# A helical minibinder against the CUB domain of LRP3

A tyrosine stands at the start of a β-strand in the CUB domain of human low-density lipoprotein receptor-related protein 3 (LRP3), offering its aromatic ring to a partner. Around it lies the target site, made of strands, loops and a short helix. Our 93-residue minibinder meets this surface with its first and third helices. Every structure here is a computed model, and every gain, loss or unchanged result is an estimate rather than a measurement.

Target sequence: CGRRLGSFYGSFASPDLFGAARGPSDLHCTWLVDTQDSRRVLLQLELRLGYDDYVQVYEGLGERGDRLLQTLSYRSNHRPVSLEAAQGRLTVAYHARARSAGHGFNATYQVK

Starting binder: SRKQYMDLYKFIIKMNDQHISKLETTKIKKKNLKLKKKVLKKAKRNKKKAEKELKKLESGEDDDDEEELFKKSFKLFPASTRLNQPVRDVINN

Each step mutates the best design so far and is compared with it. Mutated residues always belong to the binder, and the residues they contact belong to the target.

## Helix 3 and its neighbours

Step 1 is Phe77→Leu + Gln85→Phe + Arg88→Tyr. Phe77 lies against the target's Tyr9, Gly10 and Thr108, Arg88 rests on Phe18, and Gln85 has no lasting contact. The combination is predicted to strengthen binding and is carried forward. Phe85 now reaches the target's Leu17, Phe18, Glu46, Arg48 and Asn106, Tyr88 adds a hydrogen bond to the Phe18 backbone, and Leu77 trades Gly10 for Gln110. Covering new surface with a ring plausibly helps, although no mutation is tested alone.

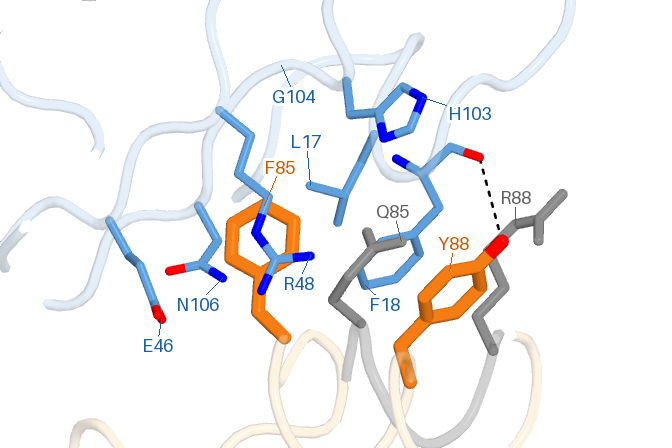
Gln85→Phe and Arg88→Tyr near Leu17, Phe18, Glu46 and Arg48, with old side chains gray, new ones orange and target residues blue. In every panel, a dashed line is a polar contact in that particular model; the description keeps to bonds found in a majority of the models.

Step 2 is Gln4→Arg + Asn84→Leu + Tyr88→Ser. Gln4 touches the target's Phe8, while Asn84 grazes Phe18 and Tyr88 holds it. The predicted effect is negative. The binder shifts, positions 84 and 88 make no stable contact, and Phe85 leaves the target's Leu17 and Phe18. Arg4 keeps Phe8 but sits near the target's Arg39, so charge repulsion may contribute.

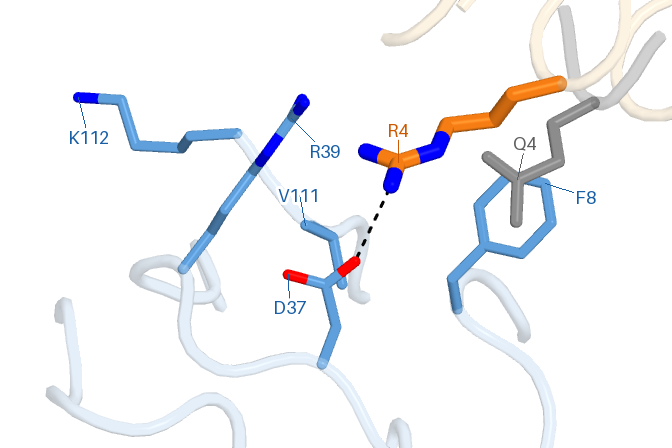
Gln4→Arg with the target's Phe8, Asp37 and Arg39.

Step 3 tries Leu77→Asn + Asn84→Lys + Asp89→His. Leu77 contacts the target's Tyr9, Thr108 and Gln110, Asn84 brushes Phe18, and Asp89 forms a salt bridge with Arg48. This variant is much less likely to bind, by the model. Asn77 retains only Thr108, and the salt bridge disappears. Lys84 comes just within reach of Arg48, so removing a negative charge and adding a positive one nearby may be costly.

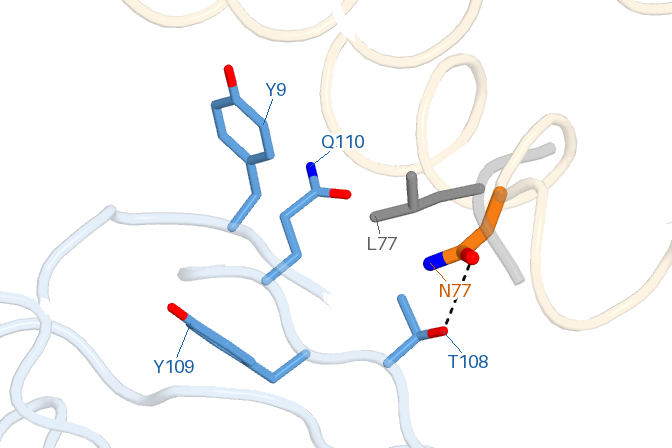
Leu77→Asn with the target's Tyr9, Thr108 and Gln110.

In step 4, Leu8→Val + Ser73→His alters a residue resting on the target's Tyr9 and another that hydrogen-bonds to Gln110. The result is a large predicted loss. The model cannot place the binder reliably, so there are no new contacts to interpret. Histidine may be too bulky for the serine's place, but that is conjecture.

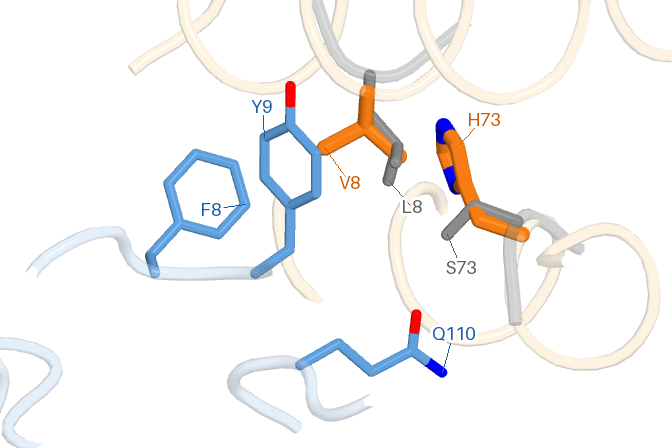
Leu8→Val and Ser73→His with the target's Phe8, Tyr9 and Gln110.

Step 5 is Pro78→Ala + Tyr88→Ser. Pro78 lies against the target's Gln44 and Thr108, and Tyr88 against Phe18, whose backbone it also bonds to. The variant is expected to be a much stronger binder and becomes the best design so far. Ala78 keeps Thr108, while Ser88 touches Phe18 and hydrogen-bonds to the Leu17 backbone. The binder's Phe74 gains the target's Thr108 and Tyr109. Proline lacks the amide hydrogen that a regular helix uses, so alanine may let helix 3 seat better. Ser88 also appeared in step 2, and its own contribution is unclear.

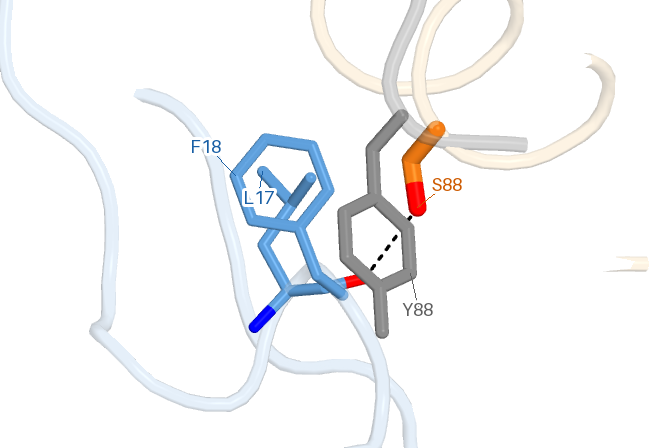
Tyr88→Ser beside the target's Leu17 and Phe18, with the old binder laid onto the new pose.

## The strands around the target's Thr108

Step 6 is Leu77→Met + Asp89→Glu. Leu77 now touches only the target's Thr108, and Asp89 pairs with Arg48. Predicted binding is essentially unchanged, so neither mutation is kept. Met77 extends to Tyr9, Gly10 and Gln110, while Glu89 gives up the salt bridge and lies against Phe18. Gains and losses may cancel.

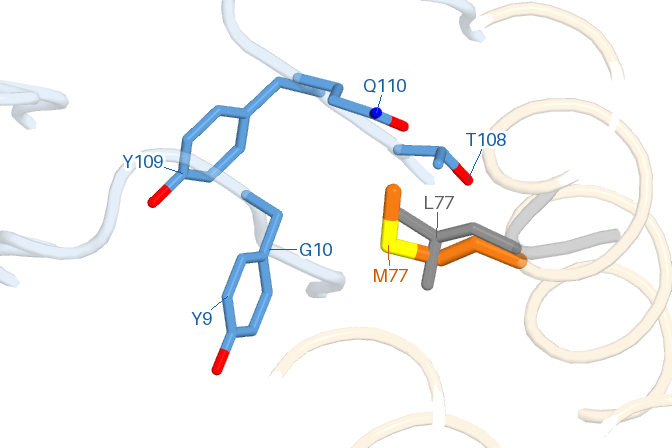
Leu77→Met with the target's Tyr9, Gly10, Thr108 and Gln110.

Step 7, Phe11→Val + Phe70→Gln, replaces a ring on the target's Tyr9 and Ser11 and another on Leu42, Gln110, Val111 and Lys112. It is predicted to weaken binding sharply. Val11 loses steady contact, Gln70 offers only a hydrogen bond to the Val111 backbone, and the binder's Ser73 and Phe74 lose their bonds to the target's Gln110. A polar bond seems a poor substitute for broad nonpolar packing.

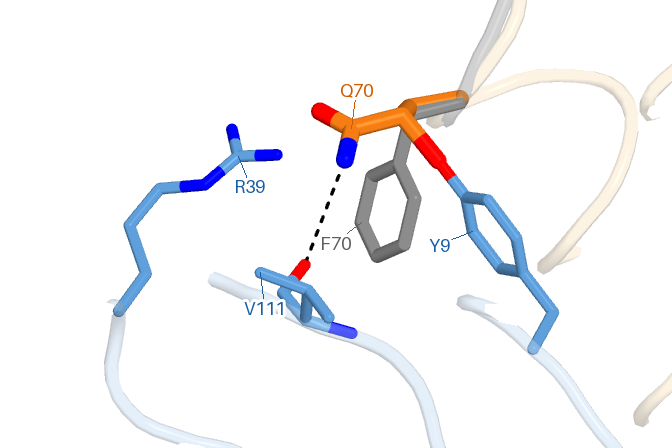
Phe70→Gln with the target's Tyr9, Arg39 and Val111, the old binder laid onto the new pose.

Step 8 tests Leu8→Val + Leu77→Phe, at residues touching the target's Tyr9 and Thr108, respectively. The predicted effect is neutral. Val8 contacts Tyr9 and Gln110, and Phe77 spreads over Tyr9, Gly10, Ser11 and Thr108 without evident benefit. Valine's acceptance here casts suspicion on His73 in step 4, though the surrounding sequence differs.

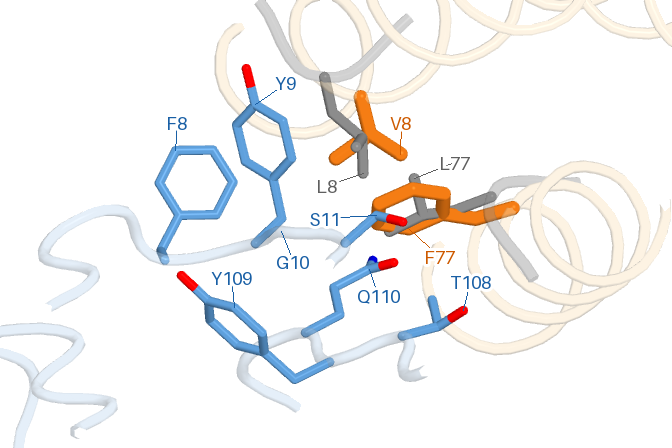
Leu77→Phe and Leu8→Val with the target's Tyr9, Gly10, Ser11, Thr108 and Gln110.

Step 9 is Phe11→Asp + Thr81→Asn. Phe11 covers the target's Tyr9 and Ser11, while Thr81 hydrogen-bonds to Ser11 and Thr108 and touches Asn106. The variant is about as likely to bind, by the model. Asp11 hydrogen-bonds to Tyr9, and Asn81 keeps the Thr108 bond while adding backbone-mediated bonds with Asn106 and Ala107. One small polar residue can apparently replace another at position 81.

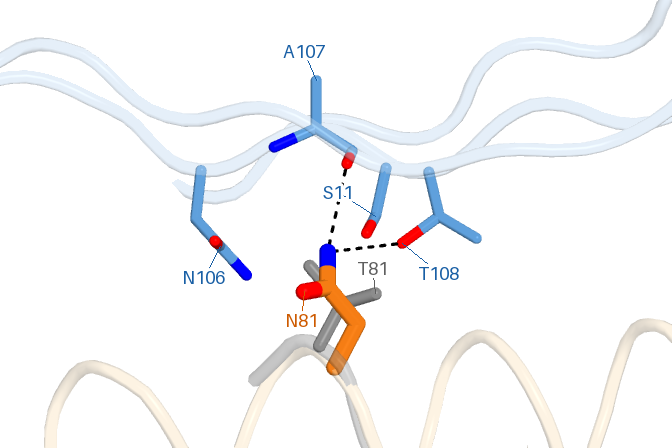
Thr81→Asn with the target's Ser11, Asn106, Ala107 and Thr108.

Step 10 combines Leu77→Asn + Arg82→Lys. Leu77 rests on the target's Thr108, and Arg82 hydrogen-bonds to Gln44 and lies along Glu46. There is no clear predicted gain or loss. Asn77 keeps Thr108, whereas Lys82 only skims Glu46 and Asn106. The Gln44 bond therefore looks dispensable, and Asn77 may not explain the loss in step 3.

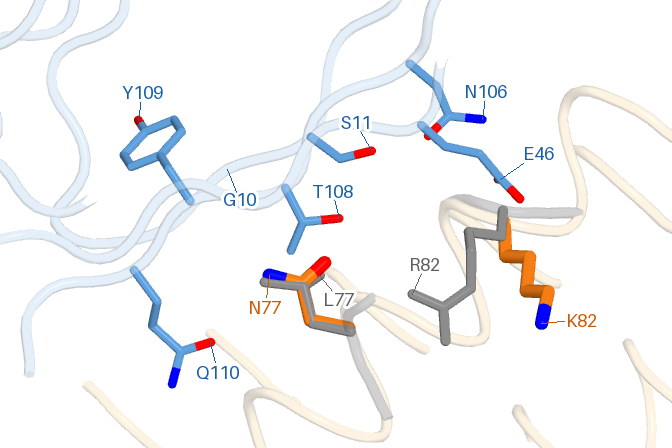
Leu77→Asn and Arg82→Lys with the target's Glu46, Asn106 and Thr108.

Step 11 is Ala78→Leu + Arg82→Lys, with Ala78 starting against the target's Thr108 and Arg82 against Gln44 and Glu46. Predicted binding stays level. Leu78 reaches Gln44 as well as Thr108, and Lys82 again makes only glancing contact. Position 78 seems to have room for a larger residue that suits a helix.

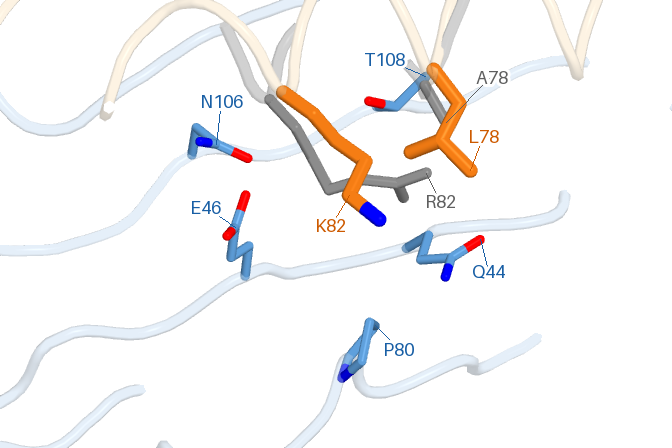
Arg82→Lys and Ala78→Leu with the target's Gln44, Glu46 and Thr108.

## The edges of the site

Step 12 is Met15→Gln + Phe70→His. Met15 scarcely reaches the target's Ser11, while Phe70 spans Leu42, Gln110, Val111 and Lys112. The variant is expected to be a weaker binder. Gln15 gains a hydrogen bond to Ser11 and His70 one to the Val111 backbone, but packing against Leu42 and Val111 is lost. The smaller, more polar ring probably suits these aliphatic side chains less well.

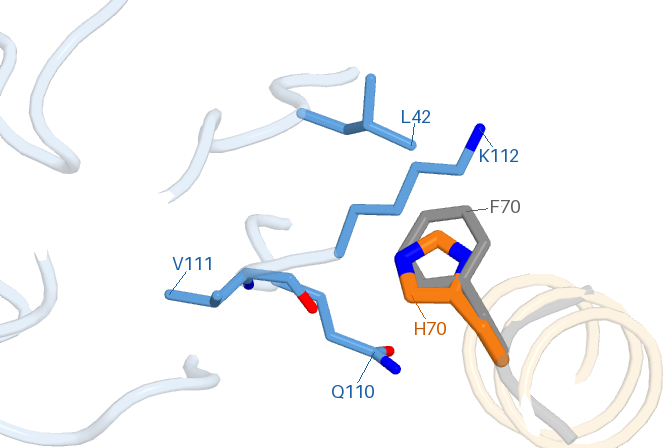
Phe70→His with the target's Leu42, Gln110, Val111 and Lys112.

Step 13 is Gln4→Met + Asn84→Leu. Gln4 contacts the target's Phe8, and Asn84 now touches Leu17 and hydrogen-bonds to Asn106. This is a predicted gain, and both mutations are carried forward. Met4 lies across Phe8 and Tyr9, and Leu84 across Leu17 and Phe18. Added hydrophobic packing may outweigh the lost hydrogen bond and a lost salt bridge between the binder's Glu66 and the target's Arg39. Leu84 found no partner in the shifted pose of step 2, so its value probably depends on how the helix sits.

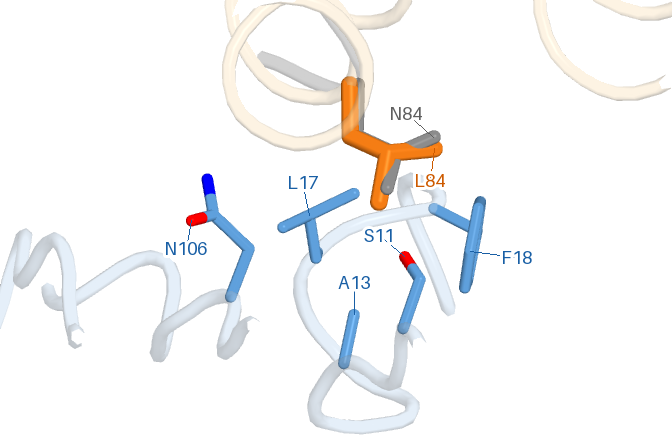
Asn84→Leu with the target's Leu17, Phe18 and Asn106.

## The binder's aromatic side chains

Step 14 makes Leu8→Lys + Phe74→Lys + Arg82→Lys. Leu8 touches the target's Tyr9, Arg82 meets Gln44 and Glu46, and Phe74 covers Leu42, Gln44, Thr108, Tyr109 and Gln110. The predicted effect is strongly negative. Lys8 keeps Tyr9 and adds a bond to Gln110, but Lys74 retains only Leu42 and Gln110, and Lys82 makes little contact. Since Lys82 was tolerated earlier, losing the broad ring at 74 is a likely cause, although Lys8 may contribute.

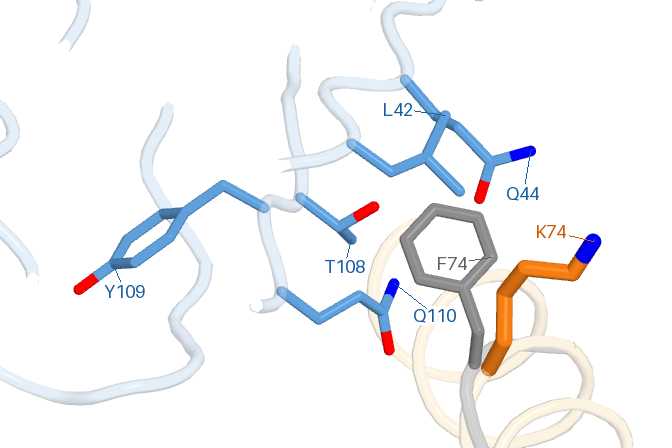
Phe74→Lys with the target's Leu42, Gln44, Thr108, Tyr109 and Gln110.

Step 15 is Phe11→Gln + Phe70→Gln + Asp89→Ile. Phe11 lies on the target's Tyr9 and Ser11, Phe70 on Leu42 and Gln110 through Lys112, and Asp89 pairs with Arg48. These mutations are predicted to weaken binding. Gln11 keeps Tyr9, Gln70 keeps only Lys112, and Ile89 exchanges the salt bridge for contact with Phe18. Reduced packing at 70 is again a plausible reason.

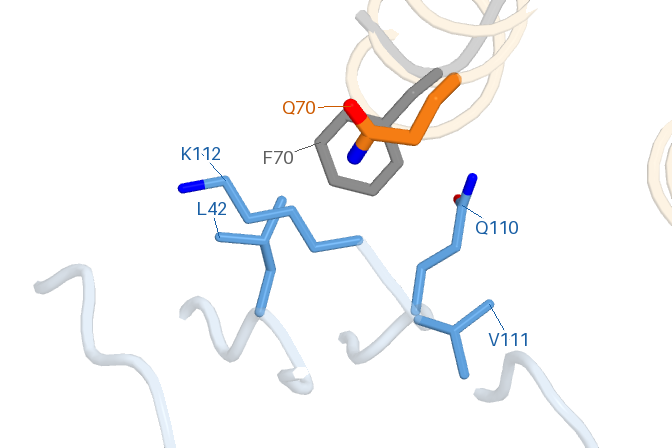
Phe70→Gln with the target's Leu42, Gln110, Val111 and Lys112.

Step 16 is Phe11→Trp + Phe70→Tyr + Phe85→Trp. Phe11 and Phe70 start with those same partners, and Phe85 contacts the target's Leu17, Glu46, Arg48, His103 and Phe105. A large predicted loss follows. Yet every ring keeps its partners, with Trp11 adding Gly10 and Trp85 adding Gly104, although the binder's Leu84 leaves the target's Leu17. The contacts do not explain so large an effect; crowding is one possibility.

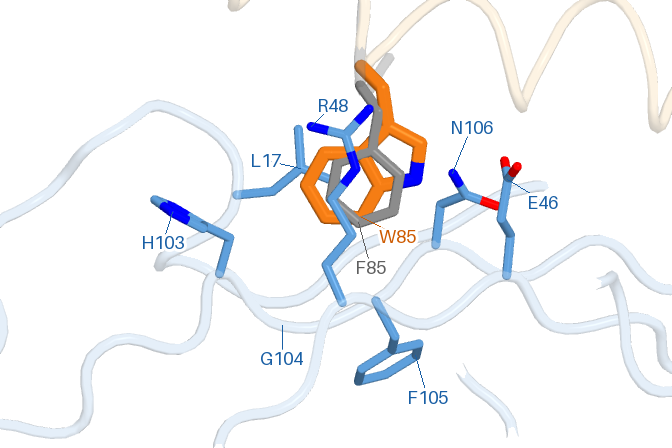
Phe85→Trp with the target's Leu17, Glu46, Arg48, His103, Gly104 and Phe105.

Step 17 is Phe70→Gly + Phe74→Leu + Leu84→Phe. The two phenylalanines share the target's Leu42 and Gln110 and cover neighbouring residues, while Leu84 sits on Leu17 and Phe18. The variant is far less likely to bind, by the model. Gly70 makes only a backbone bond to Gln110, Leu74 loses Thr108 and Tyr109, and Phe84 merely grazes Ser11. Packing shrinks at each position, and glycine may also loosen the helix.

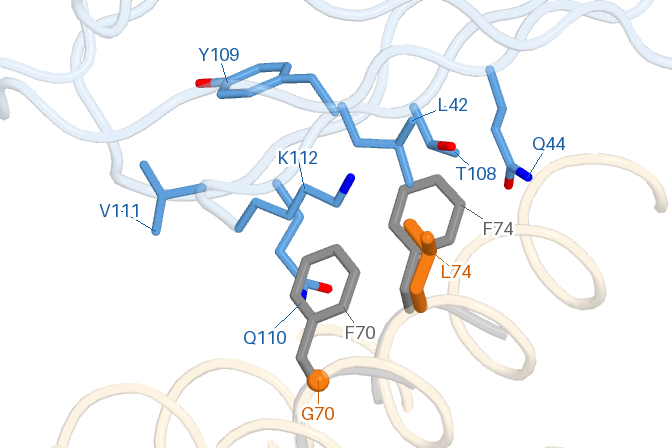
Phe74→Leu and Phe70→Gly with the target's Leu42, Thr108, Tyr109, Gln110 and Val111.

Step 18 is Phe11→Glu + Lys22→Leu. Phe11 contacts the target's Tyr9 and Ser11, and Lys22 has no regular partner. The predicted effect is negligible. Glu11 still rests on Tyr9, and Leu22 reaches Phe18. Together with step 9, this suggests that position 11 does not need a ring.

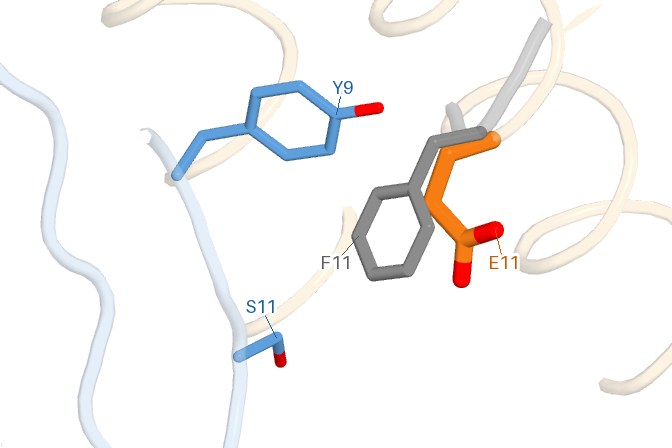
Phe11→Glu with the target's Tyr9 and Ser11.

## What the target asks of a binder

The best design overall comes from step 13 and is expected to bind much more strongly than the start, with a confidently modelled interface. It carries Gln4→Met + Phe77→Leu + Pro78→Ala + Asn84→Leu + Gln85→Phe + Arg88→Ser.

Final binder: SRKMYMDLYKFIIKMNDQHISKLETTKIKKKNLKLKKKVLKKAKRNKKKAEKELKKLESGEDDDDEEELFKKSFKLLAASTRLLFPVSDVINN

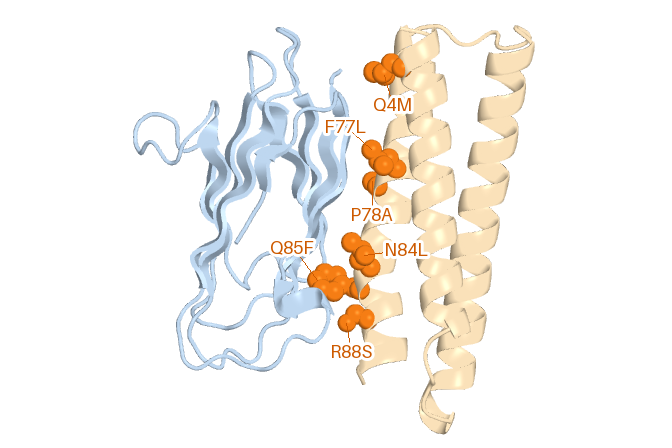
The whole final complex, with the target pale blue, the binder pale orange and side chains that differ from the start as orange spheres.

The predictions favor phenylalanine at binder positions 70 and 74, covering the target's Leu42 and the stretch from Thr108 to Lys112. Every variant that replaces either ring is a predicted loss, though each also carries other mutations. Farther along helix 3, they favor Leu84 and Phe85 against the hydrophobic patch around the target's Leu17, with Ser88 bonding to its backbone. On helix 1, the binder's Met4 and Leu8 supply nonpolar cover for the target's Phe8 and Tyr9.

In the middle, the models favor a helix-compatible residue at binder position 78 and small hydrogen-bonding residues at 73 and 81, facing the target's Gln110 and Thr108. Positions 11, 77 and 82 accept some variety, and Asp89 complements the target's Arg48, although that salt bridge is not essential.

The predictions argue against proline at binder position 78, bulk at 73, enlarging several rings at once, and positive charges beside the target's Arg39 or Arg48, all inferred from combined mutations. Above all, they favor keeping well-fitted nonpolar packing over trading it for an extra hydrogen bond.